Student: The target is a DUF5329 domain-containing protein from Vibrio: MVKRTLFLCGLMVSQLLLLNHALASPQQEIDHLLTFVESTQCKYERNGTMHNGPEAAAHIKKKADYYADDIESAEDFIAYSATKSMLSGRHYQVHCEGKASVSSEVWLKSELDDFRSR

The starting design is a 66-residue minibinder: QSKRKIKRAIRRLQKAVKYQKDPKIFRKYLRLIKRDYRGLSKKDIKEVFDLLDDDDKQMLLSFLSQ

Structure prediction before any mutation:
């Protein structure tokens, strides 16, 4: 009886810890990604044109405002606002000194994962 | 309102790109796109252009000239 009660309490505490870790709101995650983009020293390439961090963040925010009704998660935010051109479908790229370029999608998903592990 | 008109205009642009190789469907969306832009204010047209990337702006201009 006591052994089963302690086991159930351990499971509930573990589930509460996982739930608390997952309770970062989508808006908190989106705000973090916007700040991360705005503060970057990397060059953000859209359709062949290079942009700095503030320019990239401003455009991403404008697209997020446009897609606001469709965005329910940070993953939606990345997919709708920061992944690819609206018409051509060309994926955005990020160029950091001394590193191979990476798609904006991969770049932001990696930062989102880092943010969630903190 | 103007947000709804902008969303419709952008969605029709996306459809025109999707069906660009189907002449019948493409011509339908070109006609709708031209009608959309006759009904947009200068402010709304600017908002559409600000949402589009540079190469997408050229694509829009090409559609409007056909």
């Amino acid at each position: 009886m006591v052994k089963r009660t302690l086991f159930l309490c351990g499971l509930m505490v573990s589930q509460l810890l996982l739930l608390n870790h997952a309770l970062a709101s989508p808006q908190q995650e989106i705000d973090h990604l916007l700040t991360f983009v705005e503060s970057t020293q990397c060059k953000y390439e859209r359709n062949g044109t290079m942009h700095n961090g503030p320019e990239a963040a401003a455009h991403i925010k404008k697209k997020a405002d446009y897609y606001a009704d469709d965005i329910e998660s940070a993953e939606d935010f990345i997919a709708y606002s920061a992944t690819k051109s609206m018409l051509s479908g060309r994926h955005y790229q990020v160029h950091c000194e001394g590193k191979a370029s990476v798609s904006s999608e991969v770049w932001l998903k990696s930062e989102l994962d880092d943010f969630r592990s903190r | 309102q103007s947000k709804r008109k902008i969303k419709r205009a952008i969605r029709r642009l996306q459809k025109a790109v999707k069906y660009q190789k189907d002449p019948k469907i493409f011509r339908k969306y070109l006609r709708l796109i031209k009608r959309d832009y006759r009904g947009l204010s200068k402010k709304d047209i600017k908002e559409v252009f600000d949402l589009l990337d540079d190469d997408d702006k050229q694509m829009l201009l090409s559609f409007l000239s056909q």

Where do they meet?

Tutor: The site includes a target helix bearing His59, Lys62 and Tyr66, a loop from Ser85 to Arg90, and a patch around Arg46 and Asn47. Every structure and outcome here is computed, and none comes from an experiment.

Student: The first step is I10M+K21S+R31K. Of these binder residues, only Ile10 contacts the target, at Tyr66 and Met86.

Tutor: Predicted binding is essentially unchanged, so the start remains the parent sequence, our best so far. Methionine keeps both partners, suggesting that either hydrophobic side chain fits.

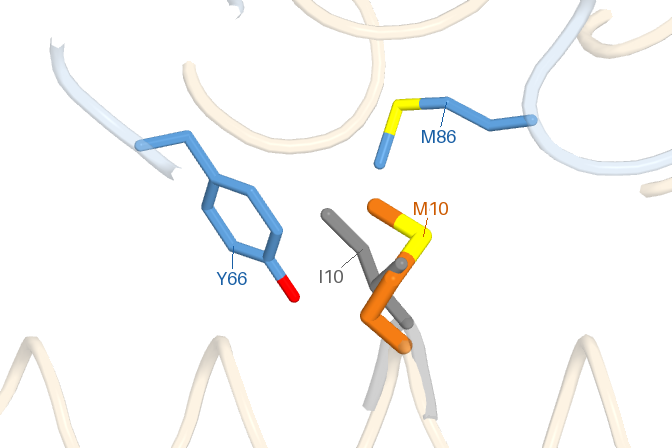
I10M beside target Tyr66 and Met86, with the old side chain gray, the new orange and target residues blue. These views use one predicted model apiece and draw its polar contacts as dashes; the discussion ignores those that don't recur across predictions.

Student: What about V17A+L51Q? Val17, in helix 1, rests on target Leu87, while Leu51, in helix 3, lies against target Lys62 and Tyr66.

Tutor: Predicted binding is sharply reduced, and the binder cannot be placed reliably. Polar glutamine may suit that surface poorly, though shortening Val17 could also matter.

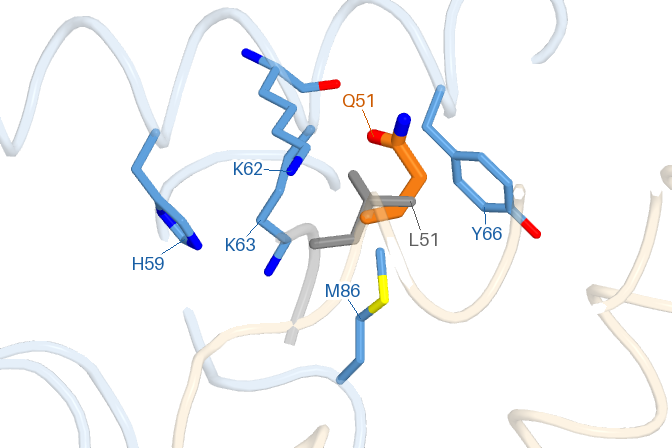
L51Q among target His59, Lys62, Lys63, Tyr66 and Met86.

Student: And K3L+R35Q? Lys3 grazes target Asp65, and Arg35 has no stable target partner.

Tutor: Predicted binding is improved, making this the parent sequence. Leu3 only brushes target Tyr66, so the contacts hardly explain the gain.

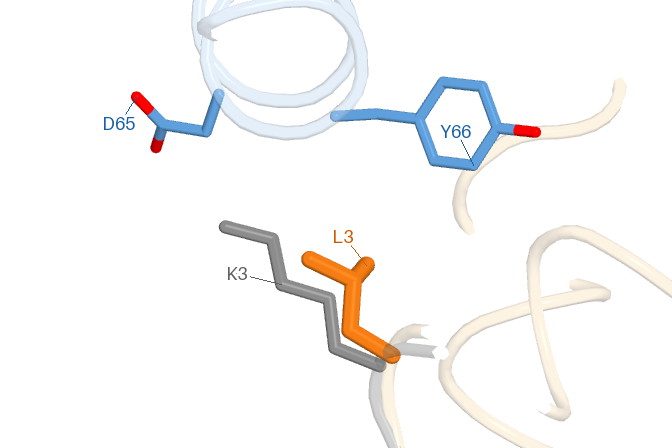
K3L near target Asp65 and Tyr66.

Student: Next is V17L+L51S+L52V. Val17 skims target Leu87, Leu51 sits against the target helix, and Leu52 meets target Met86 and Leu87.

Tutor: This greatly reduces predicted binding, leaving no dependable pose. Shrinking both leucines probably removes hydrophobic packing that spans the target's helix and loop.

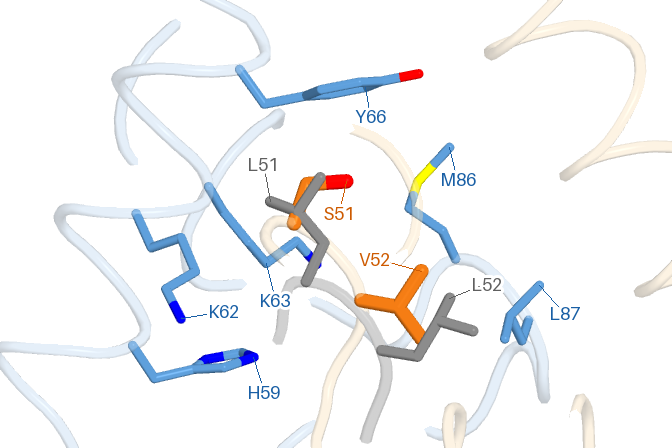
L51S+L52V with target Lys62, Tyr66, Met86 and Leu87.

Student: How does I6K+D50E+D55E fare? Ile6 brushes target Tyr66, Asp50 touches target Lys62, and Asp55 forms a salt bridge with target Arg90.

Tutor: Predicted binding is much reduced, and the placement is uncertain. A new charge beside the aromatic ring could contribute, but the substitutions cannot be separated here.

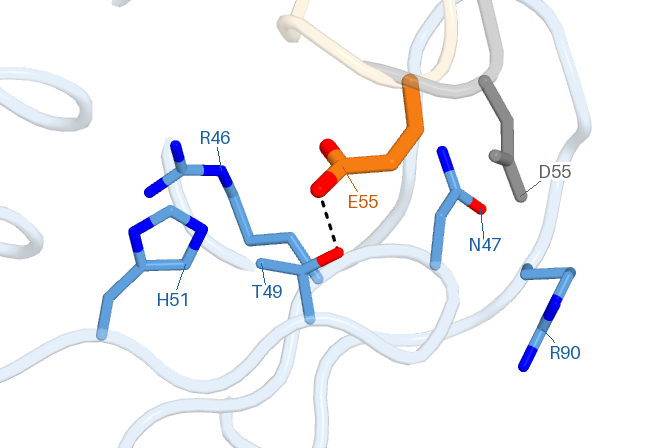
D55E near target Arg46, Asn47 and Arg90.

Student: What of I10W+Q14Y+D56Y? Ile10 meets target Tyr66 and Met86, while Gln14 and Asp56 hydrogen-bond to the target loop's backbone.

Tutor: Predicted binding is heavily reduced, with no convincing complex. The aromatics probably crowd the loop, and tyrosine cannot mimic a compact carboxylate accepting hydrogen bonds.

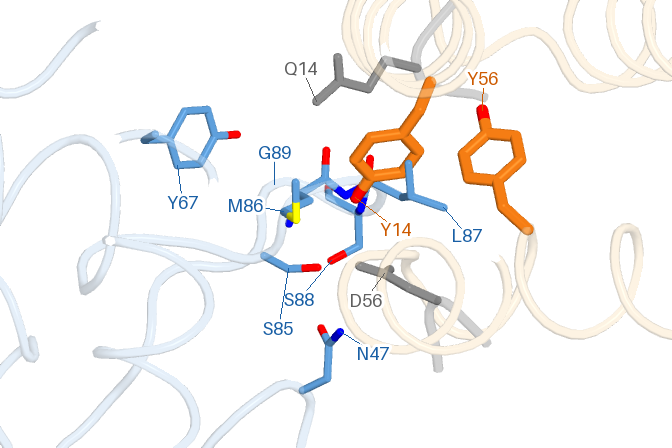
Q14Y+D56Y laid onto the parent's pose, near target Ser85, Met86, Leu87 and Ser88.

Student: Then D55E+M59I+L60A, in helix 4? Asp55 contacts target Asn47 and Arg90, Met59 leans on target Leu87, and Leu60 makes no lasting target contact.

Tutor: Predicted binding is improved, and all three carry forward. Glu55 keeps both partners, Ile59 reaches target Ser88 as well as Leu87, and Ala60 grazes that leucine. Branched isoleucine may fit the loop more closely, but its contribution is not isolated.

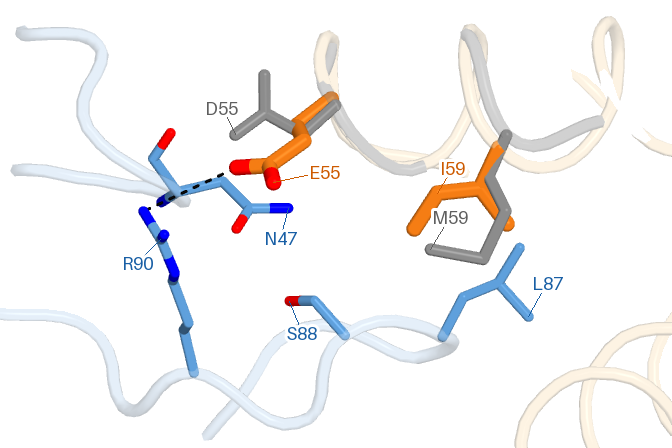
D55E+M59I with target Asn47, Leu87, Ser88 and Arg90.

Student: And I6K+K57Q+S65A? Only Ile6 engages the target, now lying against its Tyr66.

Tutor: Predicted binding is reduced. Lys6 scarcely reaches the ring, which probably prefers a hydrophobic neighbor.

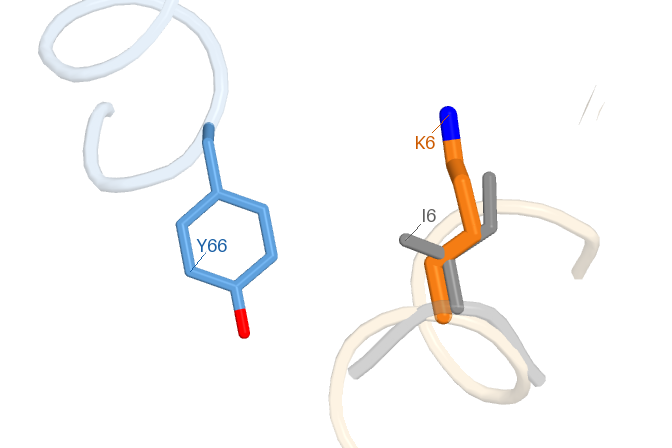
I6K beside target Tyr66.

Student: What about I6K+D50E, where the old residues meet target Tyr66 and Lys62 respectively?

Tutor: Again predicted binding is reduced. Glu50 gains a salt bridge to target Lys62, but the weaker ring contact at Lys6 seems to outweigh it.

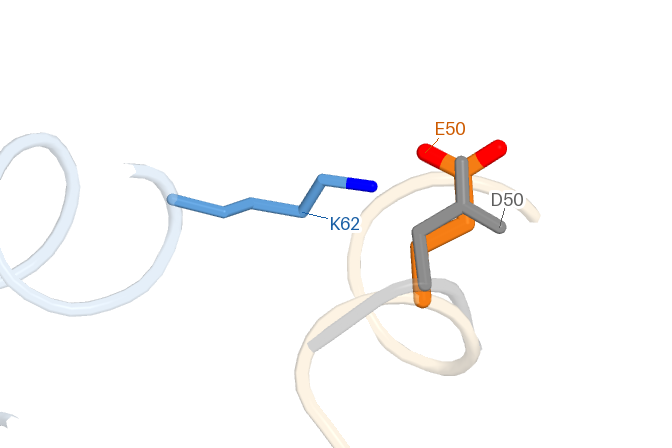
D50E beside target Lys62.

Student: How about D53T+D54E+E55P, where a loop enters helix 4? Asp53 pairs with target Arg46, Asp54 skims target Thr49, and Glu55 pairs with target Arg90.

Tutor: Predicted binding is drastically reduced, and no trustworthy arrangement emerges. Threonine and proline cannot form those salt bridges, so both arginines probably lose their acidic partners.

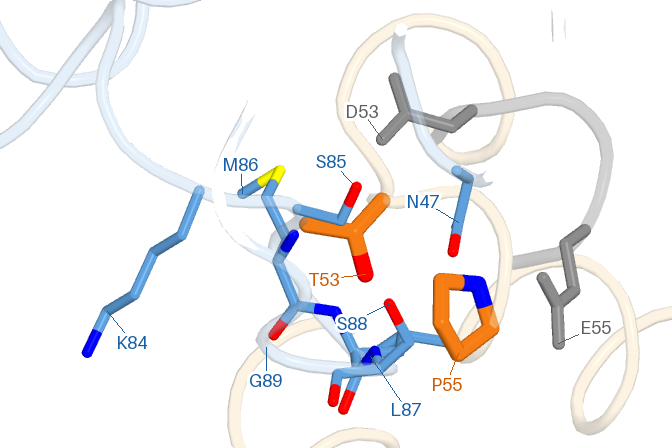
D53T+E55P laid onto the parent's pose, near target Asn47, Ser85, Leu87 and Ser88.

Student: And K15M+D50E? Lys15 has no regular target contact, and Asp50 touches target Lys62.

Tutor: Predicted binding is about the same, so the parent sequence stays. Glu50 forms its salt bridge without evident benefit or harm, pointing to I6K as the liability in I6K+D50E.

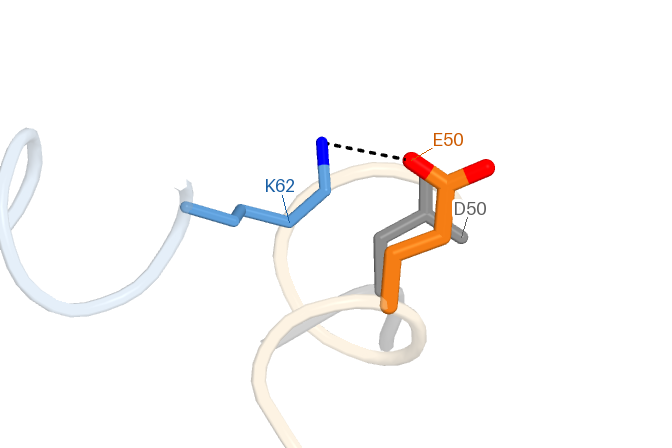
D50E next to target Lys62.

Student: What happens with K42E+D50E+D54G? Lys42 lacks a consistent target partner, Asp50 meets target Lys62, and Asp54 grazes target Thr49.

Tutor: This improves predicted binding and becomes the parent sequence. Glu50 pairs with target Lys62, and the backbones of Glu50 and Asp53 gain hydrogen bonds to target His59 and Asn47 respectively. Flexible glycine may let the binder's loop settle, though K42E could also contribute.

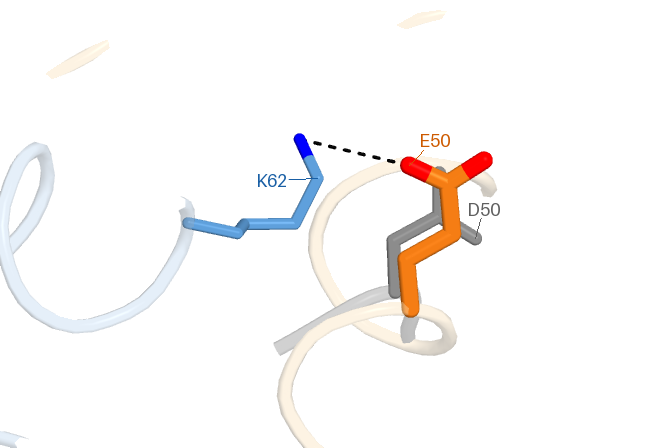
D50E with target Lys62.

Student: Next is I6K+Q20K+G39A. Ile6 rests on target Tyr66, while the other two make no persistent target contact.

Tutor: Predicted binding is strongly reduced. Lys6 hardly meets the ring, and neighboring Lys7 loses its hydrogen bond to target Tyr66 and its salt bridge to target Asp69. Lysine at position 6 may unsettle this end of helix 1, with the other substitutions possibly adding to the loss.

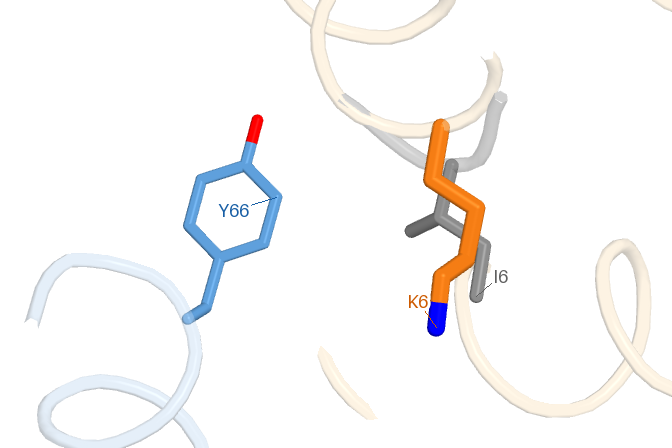
I6K near target Tyr66.

Student: What of L3K+D56E+I59M? Leu3 brushes target Tyr66, Asp56 hydrogen-bonds to the target backbone from Met86 to Ser88, and Ile59 covers target Leu87 and Ser88.

Tutor: Predicted binding is severely reduced, leaving the binder's position unresolved. Two substitutions restore starting residues that previously allowed a defined complex, so suspicion falls on D56E. One extra methylene may push the carboxylate out of register with the loop.

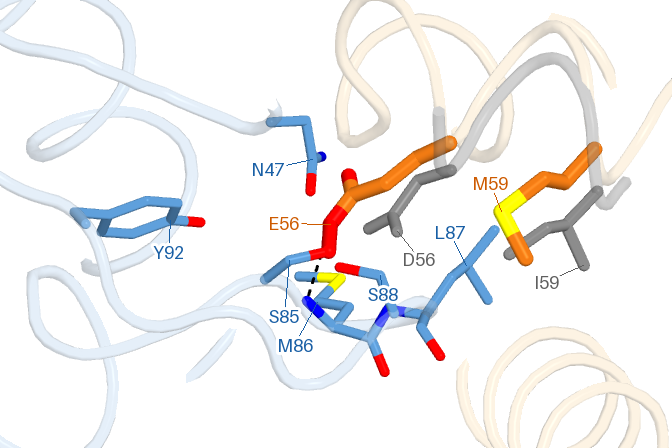
D56E+I59M against target Ser85, Met86, Leu87 and Ser88.

Student: And A9F+L13M+S65A? Of these, only Leu13 touches the target, at Leu87.

Tutor: Predicted binding is improved, so all three join the parent sequence. Met13 keeps that contact, Phe9 and Ala65 find no regular target partner, and Asp53 regains packing against target Arg46. Phenylalanine might steady the binder's own fold, but the contacts leave the cause open.

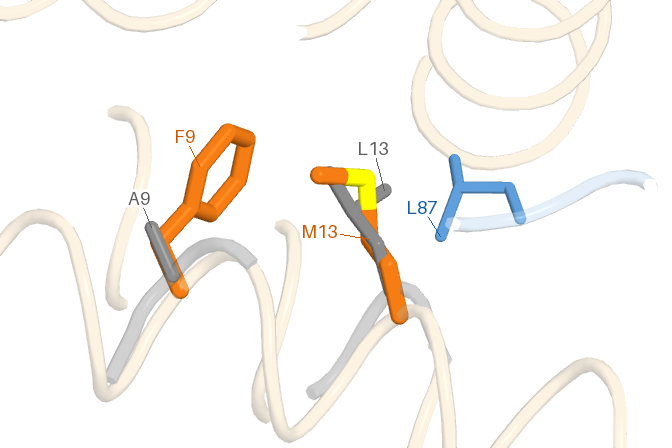
L13M+A9F with target Leu87.

Student: How does R11F+V17L+D53H fare? Arg11 and Val17 lightly touch target Tyr66 and Leu87 respectively, and Asp53 pairs with target Arg46.

Tutor: It greatly reduces predicted binding and yields no reliable complex. Histidine lacks the negative charge that complements arginine, a plausible cause, although the two larger hydrophobic groups may also interfere.

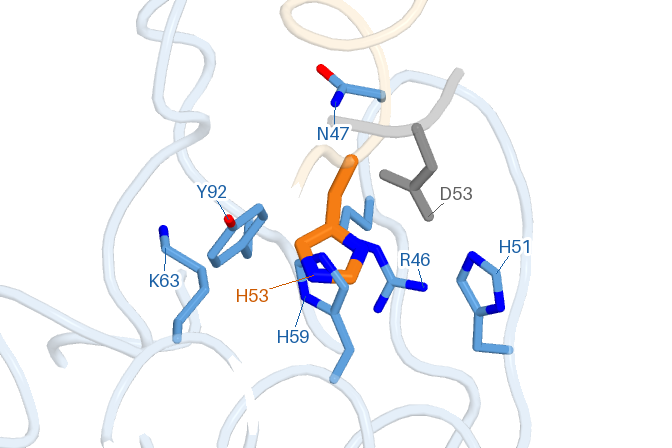
D53H laid onto the parent's pose, near target Arg46, Asn47 and Tyr92.

Student: Then R4M+M13L+I25L? Met13 lies on target Leu87, and the others have no stable target contact.

Tutor: Predicted binding is practically unchanged, and the parent sequence stands. Leu13 meets the same leucine, suggesting that either side chain serves and that L13M alone does not account for the earlier gain.

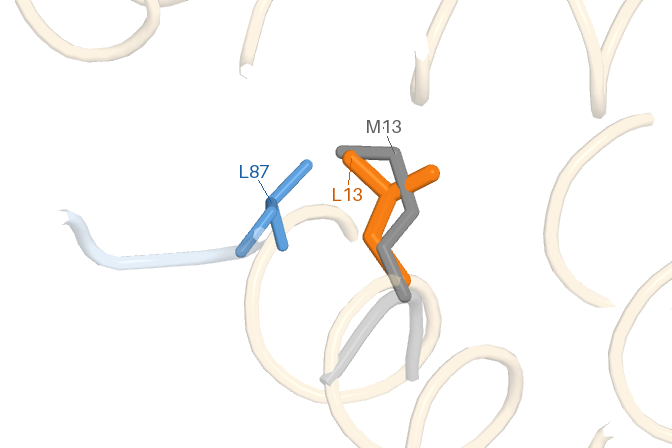
M13L beside target Leu87.

Student: What about I6L+D53Q+E55D? Ile6 skims target Tyr66, Asp53 pairs with target Arg46, and Glu55 contacts target Asn47, Ser88 and Arg90.

Tutor: Predicted binding is much reduced. Leu6 settles against the ring and Asp55 keeps the salt bridge, though it misses target Ser88. Gln53 offers target Arg46 a hydrogen bond in place of a salt bridge. That lost charge is the likeliest cause, consistent with the threonine and histidine variants.

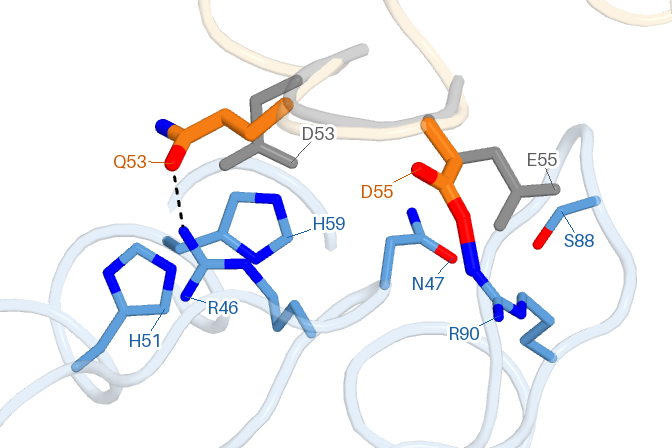
D53Q+E55D among target Arg46, Asn47, Ser88 and Arg90.

Student: Which design is best overall?

Tutor: It carries K3L+A9F+L13M+R35Q+K42E+D50E+D54G+D55E+M59I+L60A+S65A. Predicted binding is greatly improved over the start, and the interface is modelled with confidence. Its sequence is: QSLRKIKRFIRRMQKAVKYQKDPKIFRKYLRLIKQDYRGLSEKDIKEVFELLDGEDKQIALSFLAQ

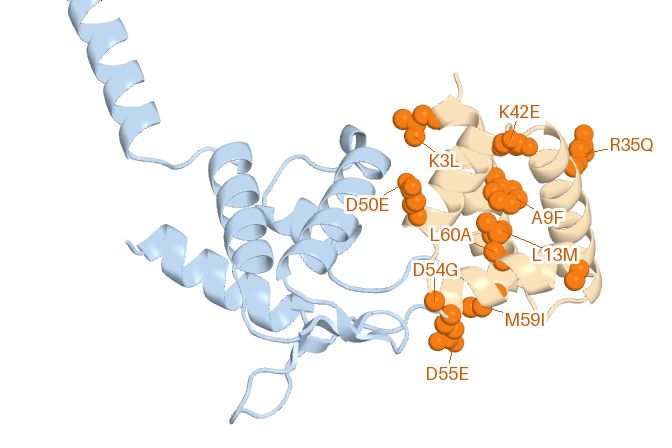
The whole final complex, with the target pale blue, the binder pale orange and side chains that differ from the start as orange spheres.

Student: So what does this target want from a binder?

Tutor: The predictions favor a hydrophobic center ringed by well-placed acids. Binder Ile10, Leu51 and Leu52 together cover target Tyr66, Met86 and Leu87, supported by Ile59 and by methionine or leucine at position 13. Asp56 and Gln14 hydrogen-bond to the target loop's backbone. Asp53 pairs with target Arg46, an acid at 55 with target Arg90, and Lys7 with target Asp69. Glu50 reaches target Lys62, though that bridge alone seems to add little.

The predictions argue against lysine at binder position 6, polar or smaller residues at 51 and 52, losing the charge at 53, and anything larger than aspartate at 56. Because the substitutions come in groups, each of these preferences remains an inference.